# Reading a DNA-Binding Protein's Surface, One Side Chain at a Time

Picture a phenylalanine in a loop, with an acidic residue close by in the sequence and a proline right after it. It belongs to our target, the TATA-box-binding protein from Halobacteria, and it gives a binder something greasy to hold beside something charged. Both the structures and the effects on binding described here were calculated by computer; none was measured at the bench.

The target: MTDVELANIVGILDFHRELNLEAVAELLESSSVVSEVNYSPEENHWLQTRFRFNEGSKYVAFYRSGTCALVGCSSFEQLNQLVELVENAMEPVIRDTPSLDIKNLVCVGELSQKLNLTHLAIAAGLEHVEYEPEQFPGLIYRGNESDPVFLVFASGKVVITGATSRKEANQSFQDFTEKLVELGLRD

The starting binder, a 63-residue minibinder: SEKVKELIKKVIDRAERRGMPRSIVFSLLFAVIYYVAEQTDDPEEIREAEDLVDKAVMEVLRR

Modelled complex:
């Protein structure tokens, strides 16, 4: 039994002003830390970019409303580093100190055994489960309205969402594991 | 990658029909990456899935 790992953080950096996306695109095209700038206003209402980050890059999307989305960081250290890169590149358009809001934490746990998802759906009760394998291969489990939501794969991989911290996600995962034992679905 | 785009579309369409909270939508989208990683060892297929999912999350955040 292993602790869950933080896998992805969805952050929103708010510049507190509207953004002219064509002007931002021109600004970012000239930046040495930006490897890709894509703005197709006929197809998308946002500016899609890639920032050079470690051995690769991270997507950053900018919106006319004055925010940008920071997606794909697997730690708060990585997220804070990316925020610094974005703030530095955007310095000419910053009027007020940007603020960062964390929108989602995605954590991953492993059960270390395969599961029969059909048996899980029946045992847990159909009111707590959404399992439509023709639509999505994972099973969605929610015990109570306020509980984190579990996305369960037949491999035993579990994605946990709706927790506010890794510690909360880990406790919820341990509780879920114990529930599976009670239901006879796991050793 | 067409299977990945189809899965992402199904996630988004389902989320809109059910009125799912954004946090659940993001977790469903990120779960596509882990599903792909179980189906292949090709790092380029996994990277493509990550890119498609990241773009889909950005579109959800736009609304």
């Amino acid at each position: 039994m292993t602790d869950v790992e933080l896998a992805n953080i969805v952050g929103i950096l708010d510049f507190h002003r509207e953004l002219n996306l064509e002007a931002v695109a021109e600004l970012l095209e000239s930046s040495s830390v930006v490897s890709e700038v894509n703005y197709s206003p006929e197809e998308n209402h946002w500016l899609q970019t890639r920032f050079r980050f470690n051995e690769g890059s991270k997507y950053v999307a900018f919106y006319r409303s004055g925010t940008c989305a920071l997606v794909g960081c697997s730690s708060f250290e990585q997220l804070n580093q990316l925020v610094e890169l974005v703030e530095n590149a955007m310095e000419p358009v910053i009027r007020d100190t940007p603020s960062l809001d964390i929108k989602n934490l995605v954590c991953v746990g492993e059960l270390s055994q395969k599961l029969n998802l059909t048996h899980l759906a029946i045992a847990a009760g159909l009111e707590h489960v959404e399992y439509e394998p023709e639509q999505f291969p994972g099973l969605i489990y929610r015990g109570n309205e306020s509980d984190p939501v579990f996305l369960v794969f037949a491999s035993g991989k579990v994605v946990i969402t709706g927790a506010t911290s890794r510690k909360e996600a880990n406790q919820s995962f341990q509780d879920f594991t114990e529930k599976l034992v009670e239901l006879g679905l796991r050793d | 990658s067409e299977k990945v785009k189809e899965l992402i579309k199904k996630v988004i369409d389902r989320a809109e029909r059910r009125g799912m909270p954004r946090s659940i939508v993001f977790s469903l989208l990120f779960a596509v990456i882990y599903y792909v990683a179980e189906q292949t060892d090709d790092p380029e297929e996994i990277r493509e899935a990550e890119d498609l999912v990241d773009k889909a999350v950005m579109e959800v955040l736009r609304r």

That phenylalanine is the target's Phe136. In the starting model, three binder helices covered the site. Helix 1 set Arg14 and Arg18 against the target's acidic Glu130 and Glu132, with Val11 on Phe136. Helix 2 ran over a largely nonpolar strand surface, using Ile24, Phe26, Leu28, Phe30, Ala31 and Tyr34. Helix 3 placed Val57, Met58 and Leu61 on more strand residues, while its Asp51 paired with the target's Arg50. Each variant below was compared with the working design of that moment.

## E59D + L61F

We began on helix 3 with a double swap, E59D + L61F, and its predicted effect was neutral. The working design stayed as it was.

Binder Glu59 had rested against the target's Trp46, a loop residue. Asp59 made only faint contact there and with Gln48. Binder Leu61 had covered Val10 and Ile12 on the target's strands; Phe61 kept both and added Ala69 and Lys103. Elsewhere, binder Phe30 and Val57 let go of Val10, and Asp54 let go of Val71. The new contacts may have been offset by those losses, though the pair alone could not say which swap did what.

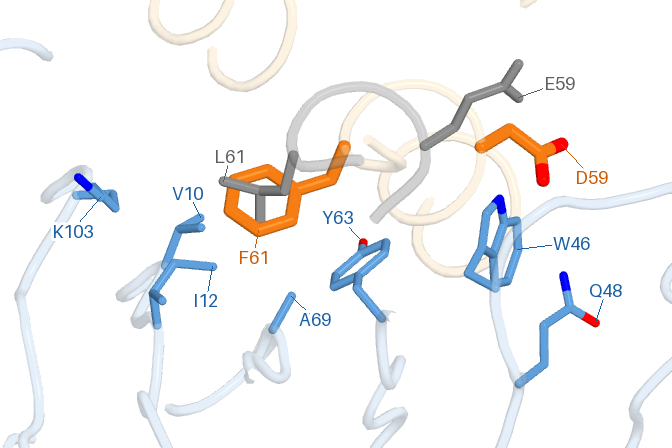
E59D + L61F, with the old side chains in gray, the new ones in orange, and target residues including Val10, Ile12, Trp46 and Lys103 in blue. Each close-up shows one of several predicted models, with close polar atoms joined by dashes; some don't hold up in repeat predictions, and the text doesn't count them.

## A31Y

Next came helix 2, where A31Y was predicted to be deleterious. The working design did not change.

Binder Ala31 was a small residue touching the target's Phe136 and Phe153. The model could not settle on a reliable placement for Tyr31, so there were no new contacts to interpret. The likeliest reading is that a large aromatic ring was hard to house where a methyl group had been.

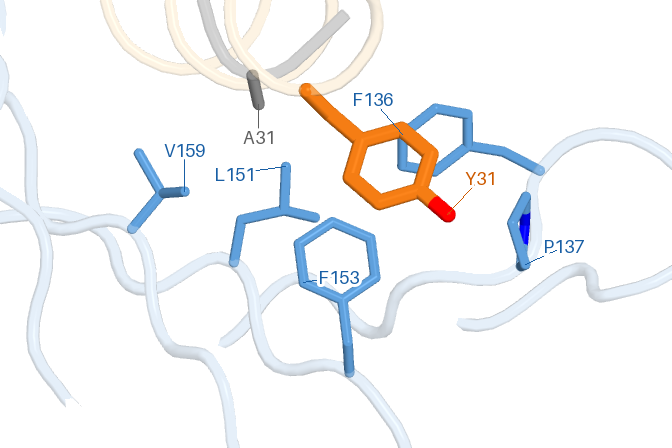
A31Y beside the target's Phe136, Pro137, Leu151, Phe153 and Val159.

## E59D

Here the acidic swap stood alone. E59D was computed to be neutral, and the working design was kept.

The binder's Glu59 lay against the target's Trp46, and the shorter Asp59 only grazed it. Losing most of that contact cost nothing noticeable, which suggests that this residue contributed little. It also suggests that L61F had no large effect of its own in the earlier pair.

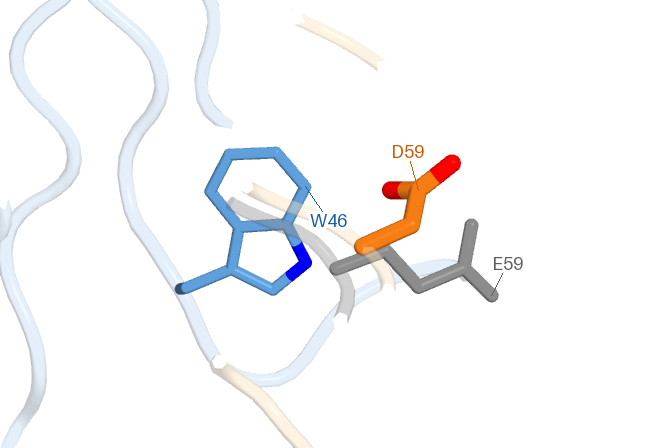
E59D next to the target's Trp46.

## S23W + L28V

This variant made one helix 2 residue much larger and another slightly smaller. S23W + L28V left the predicted affinity about level, so neither swap was carried forward.

Binder Ser23 had only skimmed the target's Asn104 and Thr161. Trp23 reached Arg142, Val149, Thr161 and Gly162. Meanwhile, Val28 held on to Phe136 and Leu151 but lost the Ile140 contact that Leu28 had made. On helix 3, Asp51 lost its packing on Tyr59 and Val57 its packing on Val10. A broad new aromatic contact may have been balanced by those losses, but the two swaps were not separated.

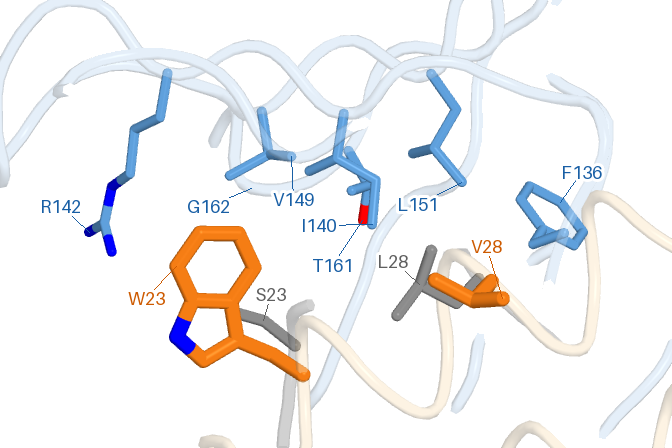
S23W + L28V among the target's Phe136, Ile140, Arg142, Val149, Leu151, Thr161 and Gly162.

## R62S

Back on helix 3, R62S had a strongly positive predicted effect. Ser62 was carried forward into the working design.

Binder Arg62 had lain on the target's His45, Trp46 and Tyr63. The much smaller Ser62 kept Trp46 and Tyr63 and gave up His45. Its neighbors on the binder gained contacts: Lys55 and Met58 now met Gln48, and Leu61 met Tyr63. Arg62 had no acidic partner among its contacts, so a small, uncharged residue may simply have suited this spot better.

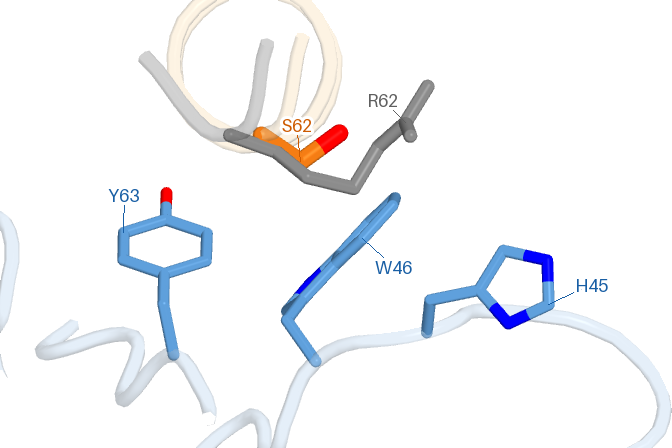
R62S near the target's His45, Trp46 and Tyr63.

## F26V

With Ser62 in place, we turned to a helix 2 aromatic. F26V was computed to be unfavorable, and Phe26 stayed.

Binder Phe26 had packed against the target's Val10 and Asn104, both on strands. Val26 made only marginal contact with either. Ser23 also lost its backbone hydrogen bond to Thr161, and helix 3 lost two contacts, Met58 with Gln48 and Leu61 with Ile12. Some contacts appeared elsewhere, including Glu38 with Lys157. Valine is nonpolar too, so the inference is about size: it was probably too small to cover this patch.

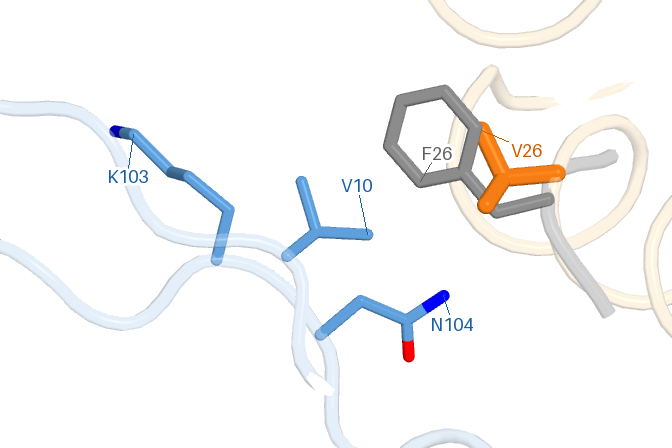
F26V facing the target's Val10, Lys103 and Asn104.

## F26Y + E59V

The same helix 2 position was tried again, now with a change on helix 3. F26Y + E59V was predicted to be neutral, and the working design went on without it.

Tyr26 kept the contacts of binder Phe26 with the target's Val10 and Asn104. Val59 likewise stayed on Trp46, as Glu59 had. Binder Phe30 exchanged Val10 for Ala7, and Leu61 lost Tyr63. The preserved contacts fit the level result; an aromatic ring seemed to be tolerated at 26 with or without a hydroxyl, although the pairing leaves some doubt.

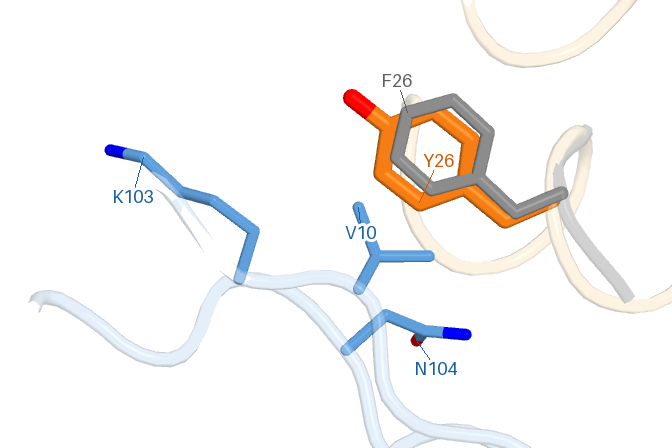
F26Y facing the target's Val10, Lys103 and Asn104.

## Y34K

Further along helix 2, Y34K made the modelled interaction far weaker. Tyr34 remained.

Binder Tyr34 had packed on the target's Val108 and Lys157. Lys34 kept only a slight touch on Val108 and lost Lys157 altogether. Leu61, over on helix 3, also dropped Tyr63. The probable reason is charge: a positive side chain had been placed near the target's own lysine.

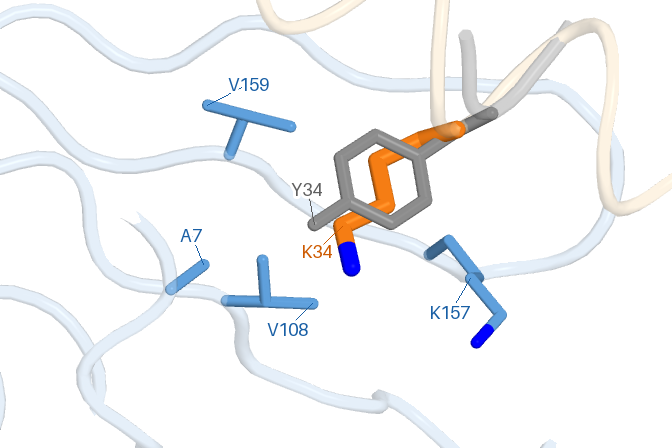
Y34K near the target's Ala7, Val108, Lys157 and Val159.

## A31F

The small residue on helix 2 came up again, this time without a hydroxyl on the incoming ring. A31F was predicted to be deleterious, so Ala31 was retained.

In the current model, binder Ala31 touched the target's Phe153. Phe31 touched far more: Phe136, Pro137, Gly138, Leu151 and Phe153. Glu38 also gained Phe153, while Leu61 lost Tyr63. The contact list alone does not explain a worse result. Taken with A31Y, it hints that bulk itself was the problem here.

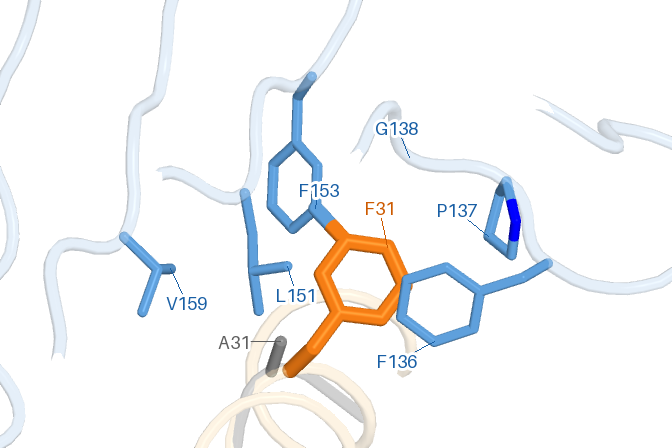
A31F among the target's Phe136, Pro137, Gly138, Leu151, Phe153 and Val159.

## P21L + M58Y

This variant paired a loop residue with a central one on helix 3. For P21L + M58Y, predicted affinity was much lower, and the working design was left alone.

Binder Pro21 had no steady contact with the target, and Leu21 only brushed Arg142. Met58 had packed on the target's Gln48, Tyr59 and Ala61, with its backbone hydrogen-bonded to Tyr63. Tyr58 kept that backbone bond, packed on Tyr59, Val60, Ala61, Ala69 and Val71, and its side chain hydrogen-bonded to the backbone of Tyr59 and Val60. Elsewhere, Ser23 lost its backbone bond to Thr161, and Asp54 and Lys55 each lost a contact. So rich a set of new contacts does not account for so large a drop, and the blame cannot be divided between the swaps.

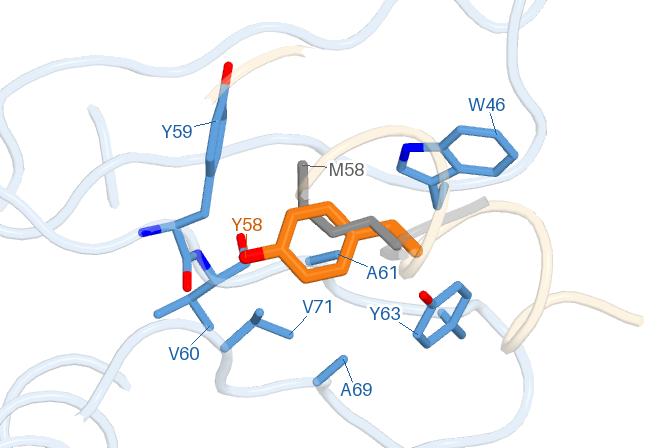
M58Y, from the P21L + M58Y variant, with the target's Trp46, Tyr59, Val60, Ala61, Tyr63, Ala69 and Val71.

## Y34L

We returned to position 34 with a nonpolar residue. Y34L was predicted to be strongly beneficial, and Leu34 joined the working design.

Leu34 packed on the target's Val108 and Lys157, the same pair that binder Tyr34 had covered. Nearby, Phe30 exchanged Val10 for Ala7, and Met58 gained Val71. Leucine is nonpolar and uncharged, which plausibly suits Val108 without opposing Lys157.

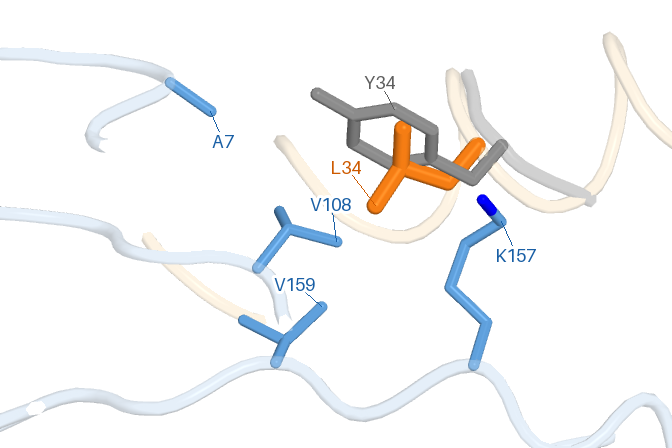
Y34L near the target's Ala7, Val108, Lys157 and Val159.

## V57I

On helix 3, V57I was computed to be neutral, and Val57 was kept.

Binder Val57 had packed on the target's Val10 and Val71, and Ile57 did exactly the same. One extra carbon on an already nonpolar side chain brought no new partner, which probably explains the flat result.

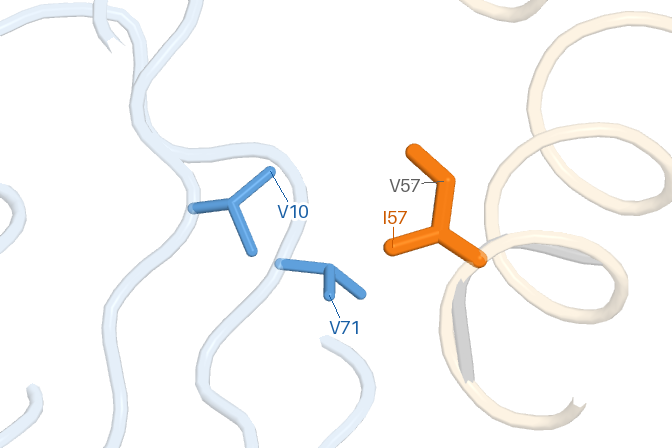
V57I against the target's Val10 and Val71.

## I24L + L28M

Two nonpolar residues on helix 2 were then exchanged for two others. With I24L + L28M the modelled interaction got stronger, a plain gain, and both swaps entered the working design.

Binder Ile24 had lightly touched the target's Arg142 and Val149. Leu24 touched those just as lightly, plus Leu151 and Thr161. Met28 kept all three partners of Leu28: Phe136, Ile140 and Leu151. The wider reach of Leu24 may have helped, but the swaps came together, so the credit remains shared.

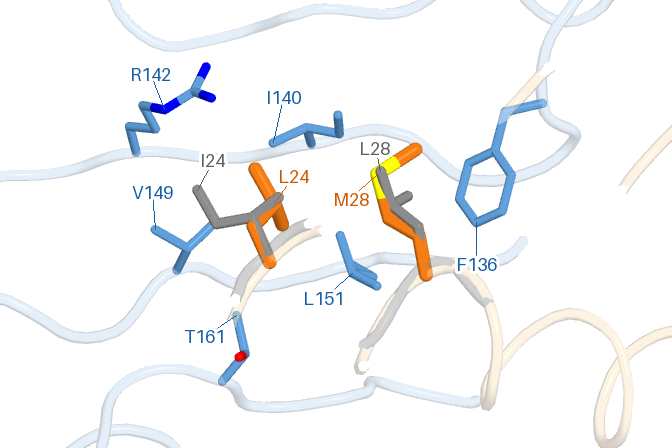
I24L + L28M among the target's Phe136, Ile140, Arg142, Val149, Leu151 and Thr161.

## L24G

One of those new residues was then cut back. L24G was predicted to be deleterious, and Leu24 stayed.

Binder Leu24 had made light contact with the target's Arg142, Val149, Leu151 and Thr161. Gly24 made no steady contact at all. With no side chain to offer, glycine presumably gave up whatever those light touches were worth. This supports a nonpolar side chain at 24, but does not show that leucine beats isoleucine.

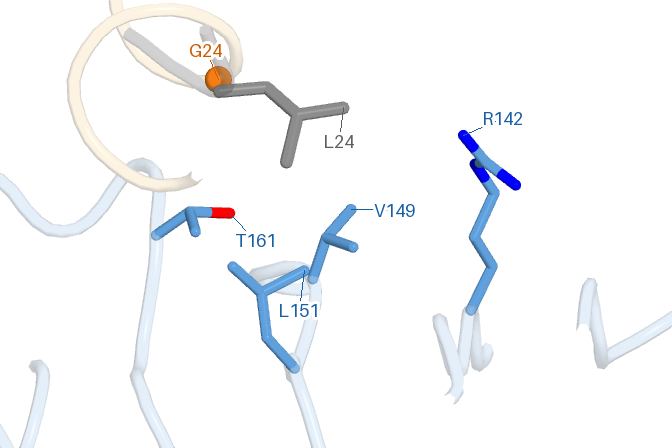
L24G near the target's Arg142, Val149, Leu151 and Thr161.

## M58D

Helix 3's methionine was tested on its own with an acidic residue. The predicted effect of M58D was strongly negative, and Met58 was kept.

Binder Met58 had packed on the target's Gln48, Tyr59, Ala61 and Val71, with its backbone hydrogen-bonded to Tyr63. Asp58 formed a salt bridge with Arg50 and kept Tyr59, but lost the rest, including the backbone bond. Asp54 also paired with Arg50, while giving up Val71. Arg50 already had an acidic partner in Asp51, so the added charge probably did not repay the lost nonpolar packing.

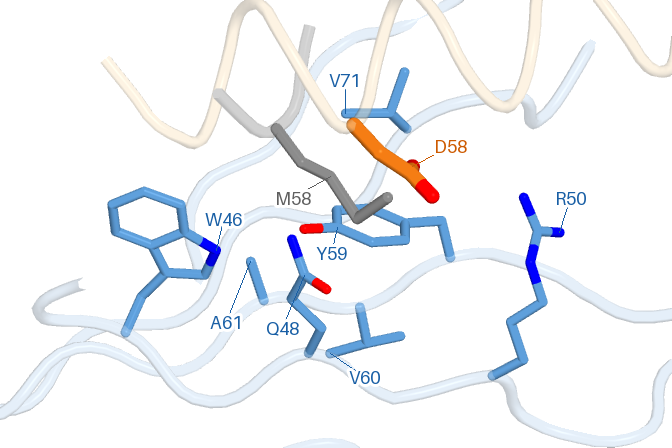
M58D with the target's Trp46, Gln48, Arg50, Tyr59, Val60, Ala61 and Val71.

## The design that emerged

The best design overall carried I24L + L28M + Y34L + R62S, and its predicted affinity was far higher than that of the start.

The final binder: SEKVKELIKKVIDRAERRGMPRSLVFSMLFAVILYVAEQTDDPEEIREAEDLVDKAVMEVLSR

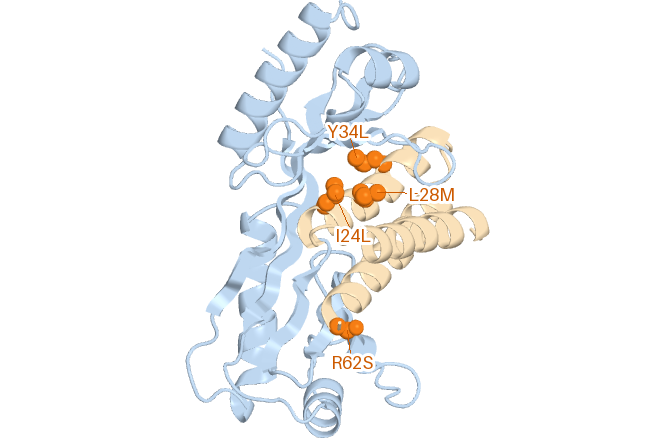
The whole final complex, with the target in pale blue, the binder in pale orange, and the side chains that differ from the start as orange spheres.

## What this target wants from a binder

The predictions favored a nonpolar helix 2 against the target's strands. Position 34 was the clearest case: leucine did better than tyrosine, and lysine did much worse beside Val108 and Lys157. Position 26 called for an aromatic, since valine fell short on Val10 and Asn104. Position 31 was best kept small, as both large rings were unfavorable. At 24, a nonpolar side chain was preferred to none; leucine there and methionine at 28 were supported only as a pair.

On helix 3, methionine suited position 58, and aspartate was a poor substitute; tyrosine looked bad too, but only alongside P21L. Valine and isoleucine were interchangeable at 57. Serine was favored over arginine at 62, near Trp46 and Tyr63. Position 59 was forgiving and looked like a poor place to seek large gains.

The charged contacts at the edges, Arg14 and Arg18 with the target's Glu130 and Glu132, and Asp51 with Arg50, persisted in the final model. They make chemical sense, but no variant tested them. What the predictions advise against is putting charge into the nonpolar center, or bulk where a small residue already fits.